Biochemist: This site is mostly hydrophobic helix surface, with acidic side chains alongside it, so a binder has to cover the nonpolar groups while accommodating the charges. The target is a bacterial MIP18 family-like domain-containing protein, and the binder is a nanobody.

Target sequence: MDLKDKVIERLKTVIDAETGMDVISMRLIKDLMITNESKVSFKFRPSSSVCPLVFPLAFKIQKAVKEIEEVKELKMVVTDHQMSEELNNLLRAD

Starting nanobody: QVQLQESGGGLVQAGGSLRLSCTYSGQTLLILYMGWFRQAPGKERETVATIMMFTGKPQYADAVKGRFTISRDNAKDTVYLEMNSLKPEDTAVYYCASRLPGSPGGLFDNWGQGTQVTVSS

Predicted starting complex, target first:
Amino acid sequence: MDLKDKVIERLKTVIDAETGMDVISMRLIKDLMITNESKVSFKFRPSSSVCPLVFPLAFKIQKAVKEIEEVKELKMVVTDHQMSEELNNLLRAD
Amino acid sequence: QVQLQESGGGLVQAGGSLRLSCTYSGQTLLILYMGWFRQAPGKERETVATIMMFTGKPQYADAVKGRFTISRDNAKDTVYLEMNSLKPEDTAVYYCASRLPGSPGGLFDNWGQGTQVTVSS
């Protein structure tokens, strides 16, 4: 199983508490790319542009991908949310 | 909103230990950080320790590193400050505080009433 498949399978375990659906089925993960077999990048587009519950979900997504051993670097960008600047700053600092 | 209640303060001799507790309630899923802060008479309030509530990652002021431990118990909605090797300069009112998304300037903007810690020499 290549790294892209491992990322997708792991993200299927991340559940949006409001819908009960995983973030892959909800199509919240955009532009997923793997480079150098170890660097993962994607955009996270929340289903709501205003709900602050995007914060716990974003950290669950980050944790899930970072726990994959082959992942050496993650570039995740939250888009289309009124608080995306604050959230992206928090995600980068962690 | 989030409600905070501190407990566990008191008088202790230098070299002793004390554990502070802060229970939180309300919109708890939205709490980004919990923190302990302190203010001695005539001094400005200073950060003691913070914990990122989604990762469990703590941060400490240099003055308390190796002596204090911040931790959380998700089952009890409680954050702790374990204080060991206490010194007279640790004497202060200790406050629990929370930071939620969108707080002005990214500041801790919700505070408990404070609990006094007095370390006698």

Numbering runs sequentially along each chain, without an antibody scheme. How does the nanobody sit?

Structural biologist: All the structures here are predicted, and every binding outcome is computed from them rather than measured. In the nanobody's CDR1, L30 rests on target P52 and L53, L32 on target F55 and L90, and Y33 on target L90. In CDR2, M52, F54 and T55 gather around target F59, with F54 also reaching target F55 and P56. In CDR3, P101 lies against target P52 and F55, while R99 forms a salt bridge and G102 a backbone hydrogen bond with target E86.

Biochemist: What happens to the nanobody with Y33P/F54K?

Structural biologist: Predicted binding is greatly reduced, and no reliable pose emerges. The mutant gives up the ring on target L90 and the ring on target F55, P56 and F59. Proline restricts the backbone and lysine brings charge to a nonpolar patch, so either could be responsible.

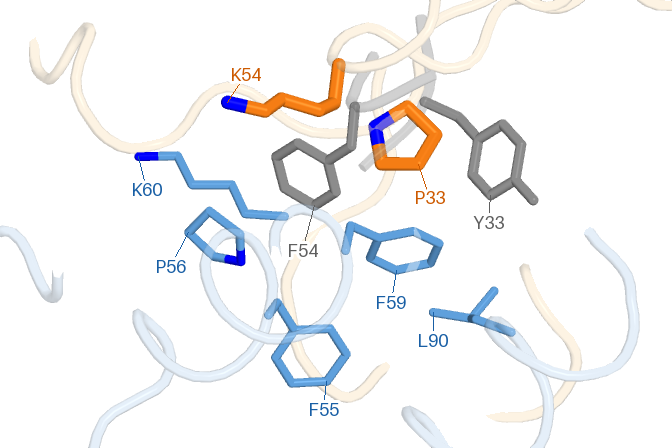
Y33P/F54K laid onto the starting pose near target F55, P56, F59 and L90, with old side chains gray, new ones orange and target residues blue. These views use one predicted model apiece and draw its polar contacts as dashes; the discussion ignores those that don't recur across predictions.

Biochemist: And L30R/F54L/T55S?

Structural biologist: The calculation strongly disfavors it, and cannot place it with confidence. Arginine puts a charge where leucine covered target P52 and L53, while the other edits shrink two side chains touching target F59. Lost hydrophobic packing is a plausible cause, though the three edits cannot be separated.

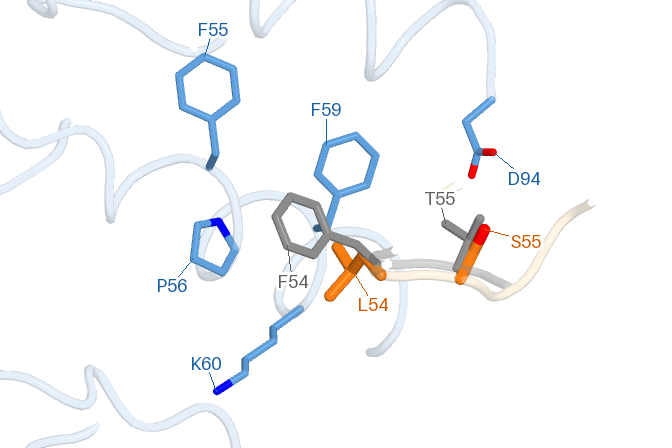
F54L and T55S laid onto the starting pose beside target F55, P56 and F59.

Biochemist: What about F54Y alone?

Structural biologist: Predicted affinity rises, and this mutant becomes the current lead. Tyrosine covers target F55, P56 and F59 just as phenylalanine does, keeping a flat ring against aromatic and proline rings. The added hydroxyl is the only difference, but the contacts do not show why it helps.

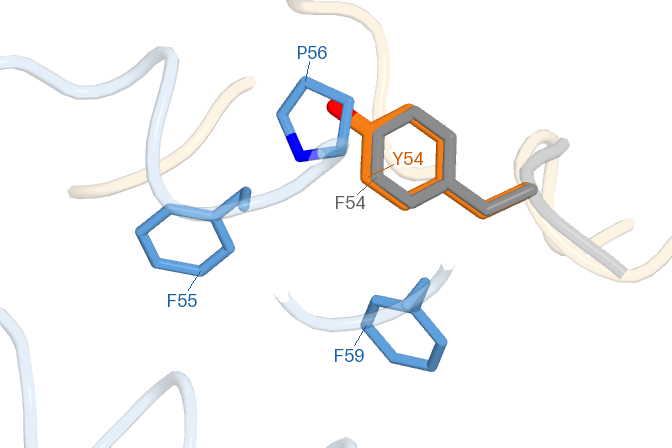
F54Y with target F55, P56 and F59.

Biochemist: How does L29A/L30P compare with that lead?

Structural biologist: Predicted binding is reduced. Leucine 29 only grazes target L53 and P56, whereas alanine settles on target P52, and proline 30 adds target P56 to the leucine's contacts with P52 and L53. However, binder L32 loses target F55. The loop may be shifting at a cost that outweighs its new contacts.

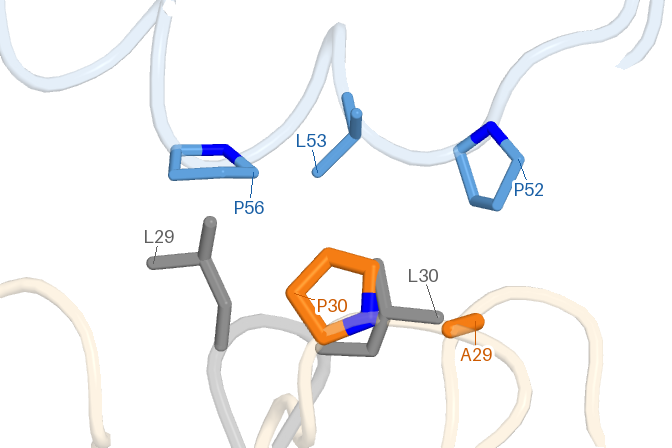
L29A/L30P beside target P52, L53 and P56.

Biochemist: Suppose the pair is L30P/P104S?

Structural biologist: Predicted affinity falls sharply. Position 30 trades target L53 for P56, and binder L29 gains target P52, but binder Y54 comes away from target F55. Neither residue at 104 has a lasting target contact, so any effect there is probably indirect, perhaps through a more flexible CDR3.

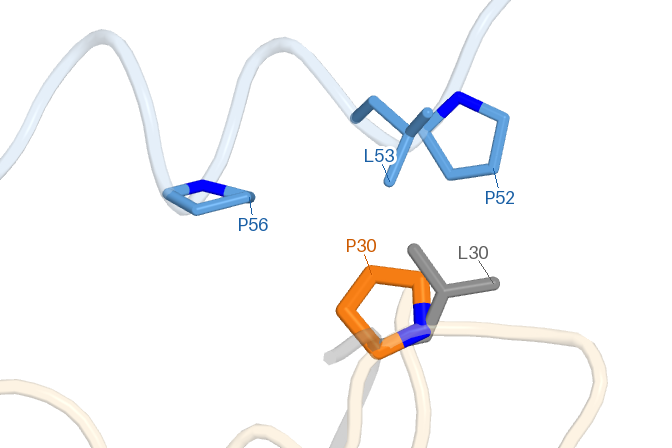
L30P with target P52, L53 and P56.

Biochemist: What does L29A/L30P/Y33F do?

Structural biologist: It is disfavored by the calculation. Again alanine 29 reaches target P52, and proline 30 spans target P52, L53 and P56. Phenylalanine 33 keeps the tyrosine's contact with target L90. These contacts do not explain the decline, and the current lead still carries only F54Y.

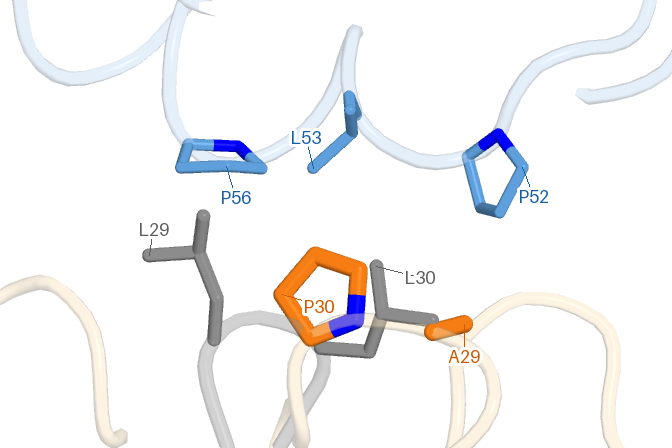
L29A and L30P alongside target P52, L53 and P56.

Biochemist: And L30Q/G102V?

Structural biologist: There is a large drop in predicted affinity, with no dependable pose. Glutamine puts a polar amide where leucine meets target P52 and L53. Valine adds a branched side chain where the glycine backbone bonds to target E86, and may crowd that approach. Either edit could do the damage.

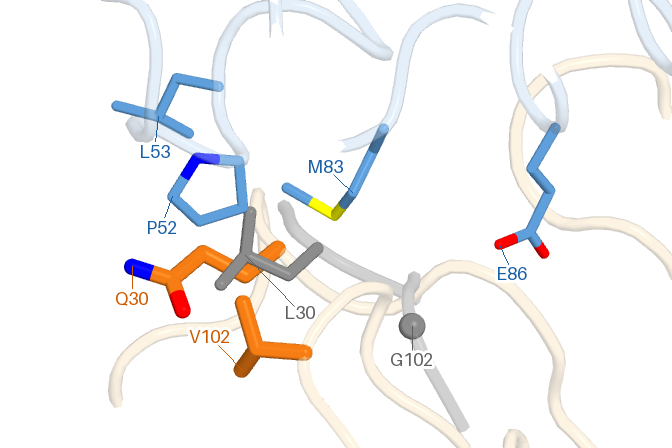
L30Q/G102V with target P52, L53, M83 and E86.

Biochemist: How does Y33R fare?

Structural biologist: Predicted binding is reduced. Tyrosine lies against target L90, but arginine scarcely reaches it. Since this is a single edit, it suggests that a flexible, charged side chain is a poor substitute for a ring against that leucine.

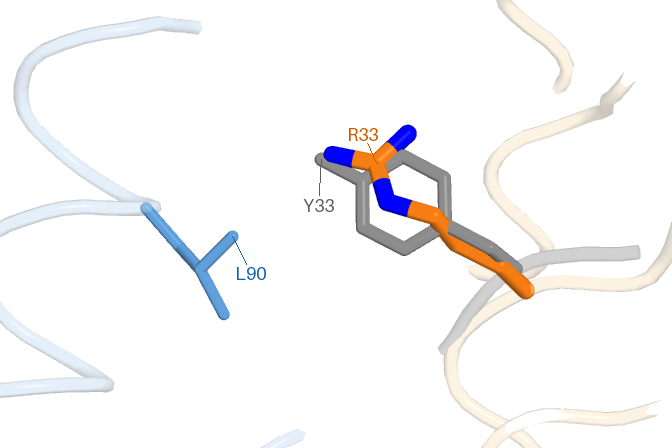
Y33R beside target L90.

Biochemist: What comes of K57L/R99H?

Structural biologist: The mutant is heavily disfavored by the calculation, and its placement is uncertain. Binder K57 only brushes target A93 and D94, whereas binder R99 supplies the salt bridge to target E86. Histidine is shorter and mostly neutral, so losing that bridge is the likelier explanation, although the lysine's charge goes too.

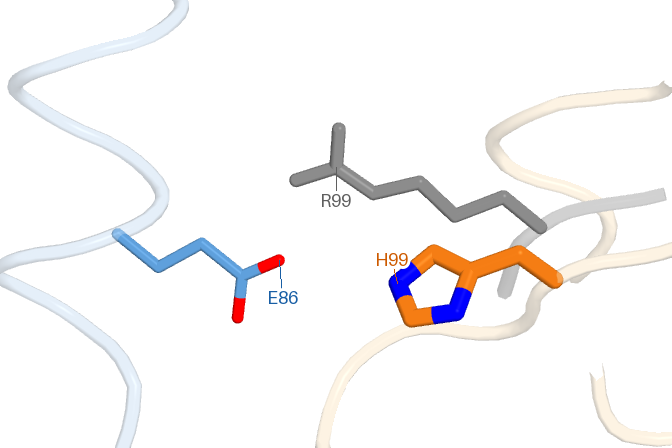
R99H with target E86.

Biochemist: What about L30P/L32V/P104S?

Structural biologist: Predicted affinity falls. Proline 30 adds target P56 while retaining P52 and L53, and binder L29 picks up target P52. The shorter valine 32 keeps target L90 but gives up target F55, and position 104 still has no stable contact. The loss is smaller than with L30P/P104S, hinting that valine suits a loop containing proline 30.

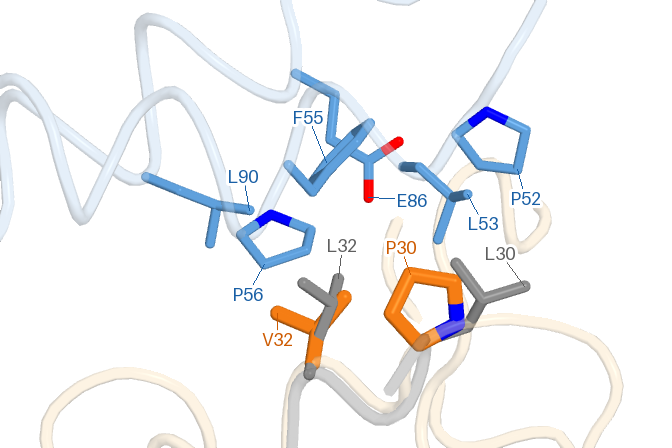
L30P and L32V among target P52, L53, F55, P56 and L90.

Biochemist: And L29A/Y33F/L107R?

Structural biologist: The calculation favors it, so all three edits join F54Y in the current lead. The contacts hardly change. Alanine 29 skims target L53 and P56 as leucine does, phenylalanine 33 stays on target L90, and neither residue at 107 holds a steady contact. That leaves the gain unexplained, and no single edit can take the credit.

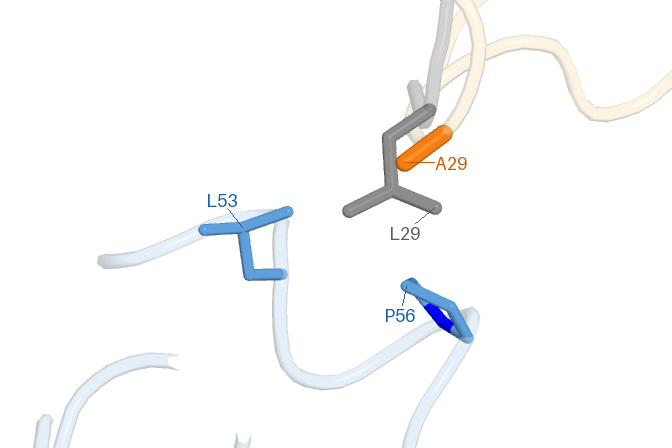
L29A near target L53 and P56.

Biochemist: What does L30P/L32V do on this background?

Structural biologist: Predicted binding is improved, and both edits enter the current lead. Proline 30 covers target P56 as well as P52 and L53, and binder A29 now rests on target P52. Valine 32 releases target F55 but holds L90. The same pair is disfavored on the earlier lead when P104S accompanies it, so its value seems to depend on the other residues present.

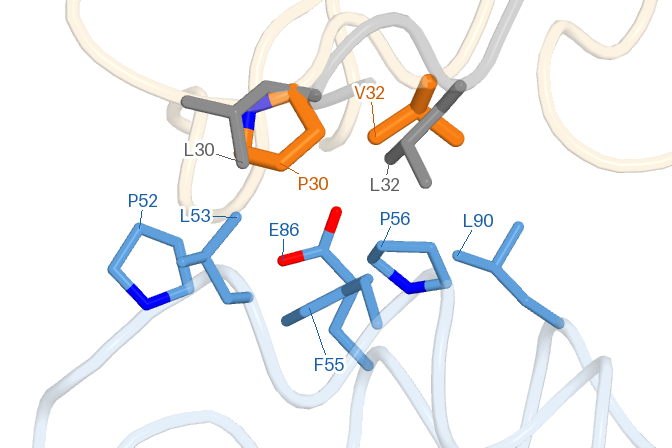
L30P/L32V with target P52, L53, F55, P56 and L90.

Biochemist: What is the effect of G102M?

Structural biologist: Predicted affinity falls steeply, and there is no longer a trustworthy pose. Glycine, having no side chain, can bring its backbone close to target E86 and adopt angles that other residues resist. Methionine may interfere with either, which would also fit the result for the mutant containing G102V.

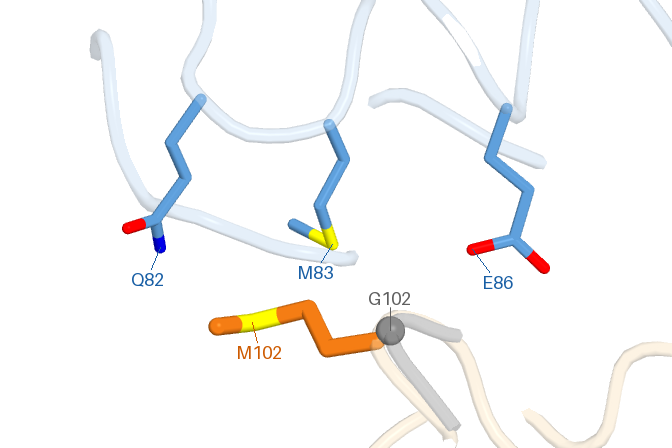
G102M near target Q82, M83 and E86.

Biochemist: How about A29P/P30I/Y54I?

Structural biologist: This combination is disfavored by the calculation. Proline 29 has only a glancing contact with target P52, where alanine sits firmly, while isoleucine 30 preserves all the proline's partners. Isoleucine 54 keeps target F55 and F59 but misses P56, and binder V32 gains target F55. Thinner coverage of the two target prolines may be the cost, but no edit is isolated.

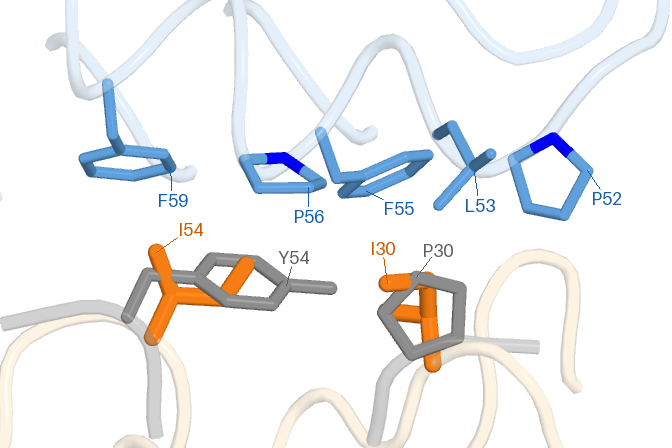
P30I and Y54I with target P52, L53, F55, P56 and F59.

Biochemist: And P30N?

Structural biologist: Predicted binding is much reduced. Proline fits against target P52, L53 and P56, whereas asparagine makes only faint contact with the first two, and binder A29 loses target P52 as well. A polar amide probably suits this greasy surface poorly, consistent with the mutants carrying arginine or glutamine here.

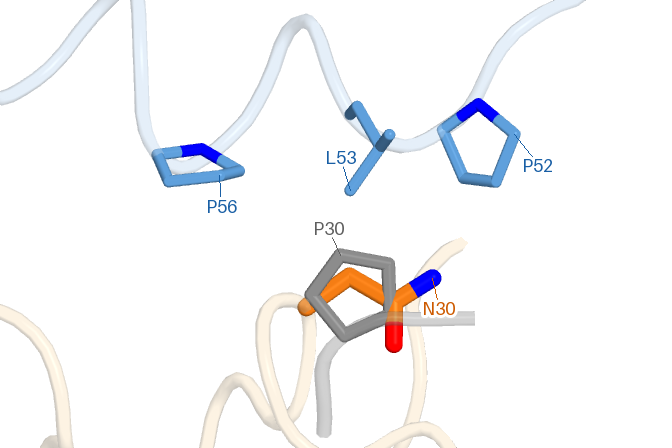
P30N beside target P52, L53 and P56.

Biochemist: What happens with T55N?

Structural biologist: The calculation disfavors it by a wide margin. Threonine rests against target F59, while asparagine instead forms a hydrogen bond to target D94. A bond to an acid that water can already satisfy may be poor compensation for lost packing. The serine in the earlier triple mutant also lacks threonine's methyl group.

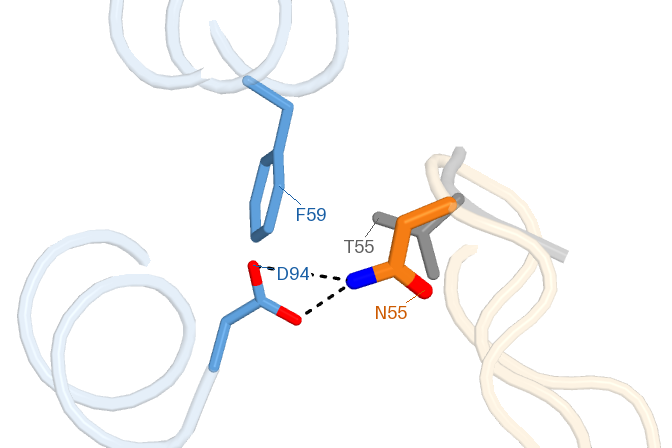
T55N with target F59 and D94.

Biochemist: Which design comes out best overall?

Structural biologist: The one carrying L29A/L30P/L32V/Y33F/F54Y/L107R. Its predicted binding is greatly improved over the start, and its interface is modelled with confidence.

Final nanobody: QVQLQESGGGLVQAGGSLRLSCTYSGQTAPIVFMGWFRQAPGKERETVATIMMYTGKPQYADAVKGRFTISRDNAKDTVYLEMNSLKPEDTAVYYCASRLPGSPGGRFDNWGQGTQVTVSS

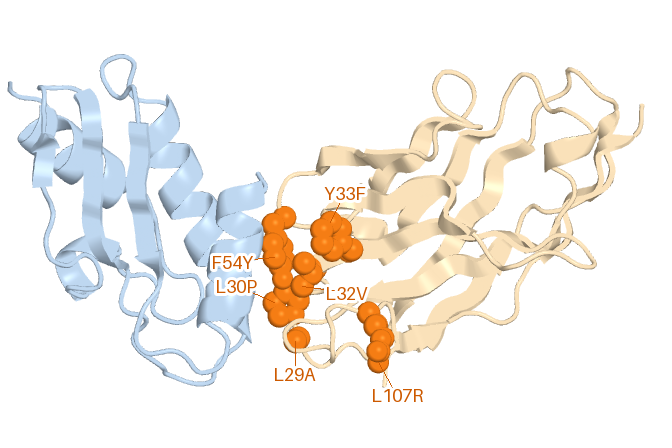
The whole final complex, with the target pale blue, the binder pale orange and side chains that differ from the start as orange spheres.

Biochemist: So what does this target want from a binder?

Structural biologist: The predictions favor nonpolar coverage of its helices, with a polar anchor at target E86. For target P52, L53 and P56, they favor a nonpolar residue at binder position 30, with proline preferred in the setting of binder A29 and V32. Target L90 is covered by that valine and an aromatic ring at binder 33. Target F55, P56 and F59 take another ring at binder 54, with tyrosine ahead of phenylalanine. Binder M52 and T55 complete the packing on target F59, and binder P101 covers target P52 and F55, though M52 and P101 are never varied. At target E86, the favored designs keep the long, positive R99 and the backbone of G102.

The predictions argue against polar or charged residues at binder 30, arginine at 33, a bulky side chain at 102, and trading the packing at 55 for a hydrogen bond. They also favor judging CDR1 edits in combination, since similar contacts accompany both gains and losses in predicted affinity.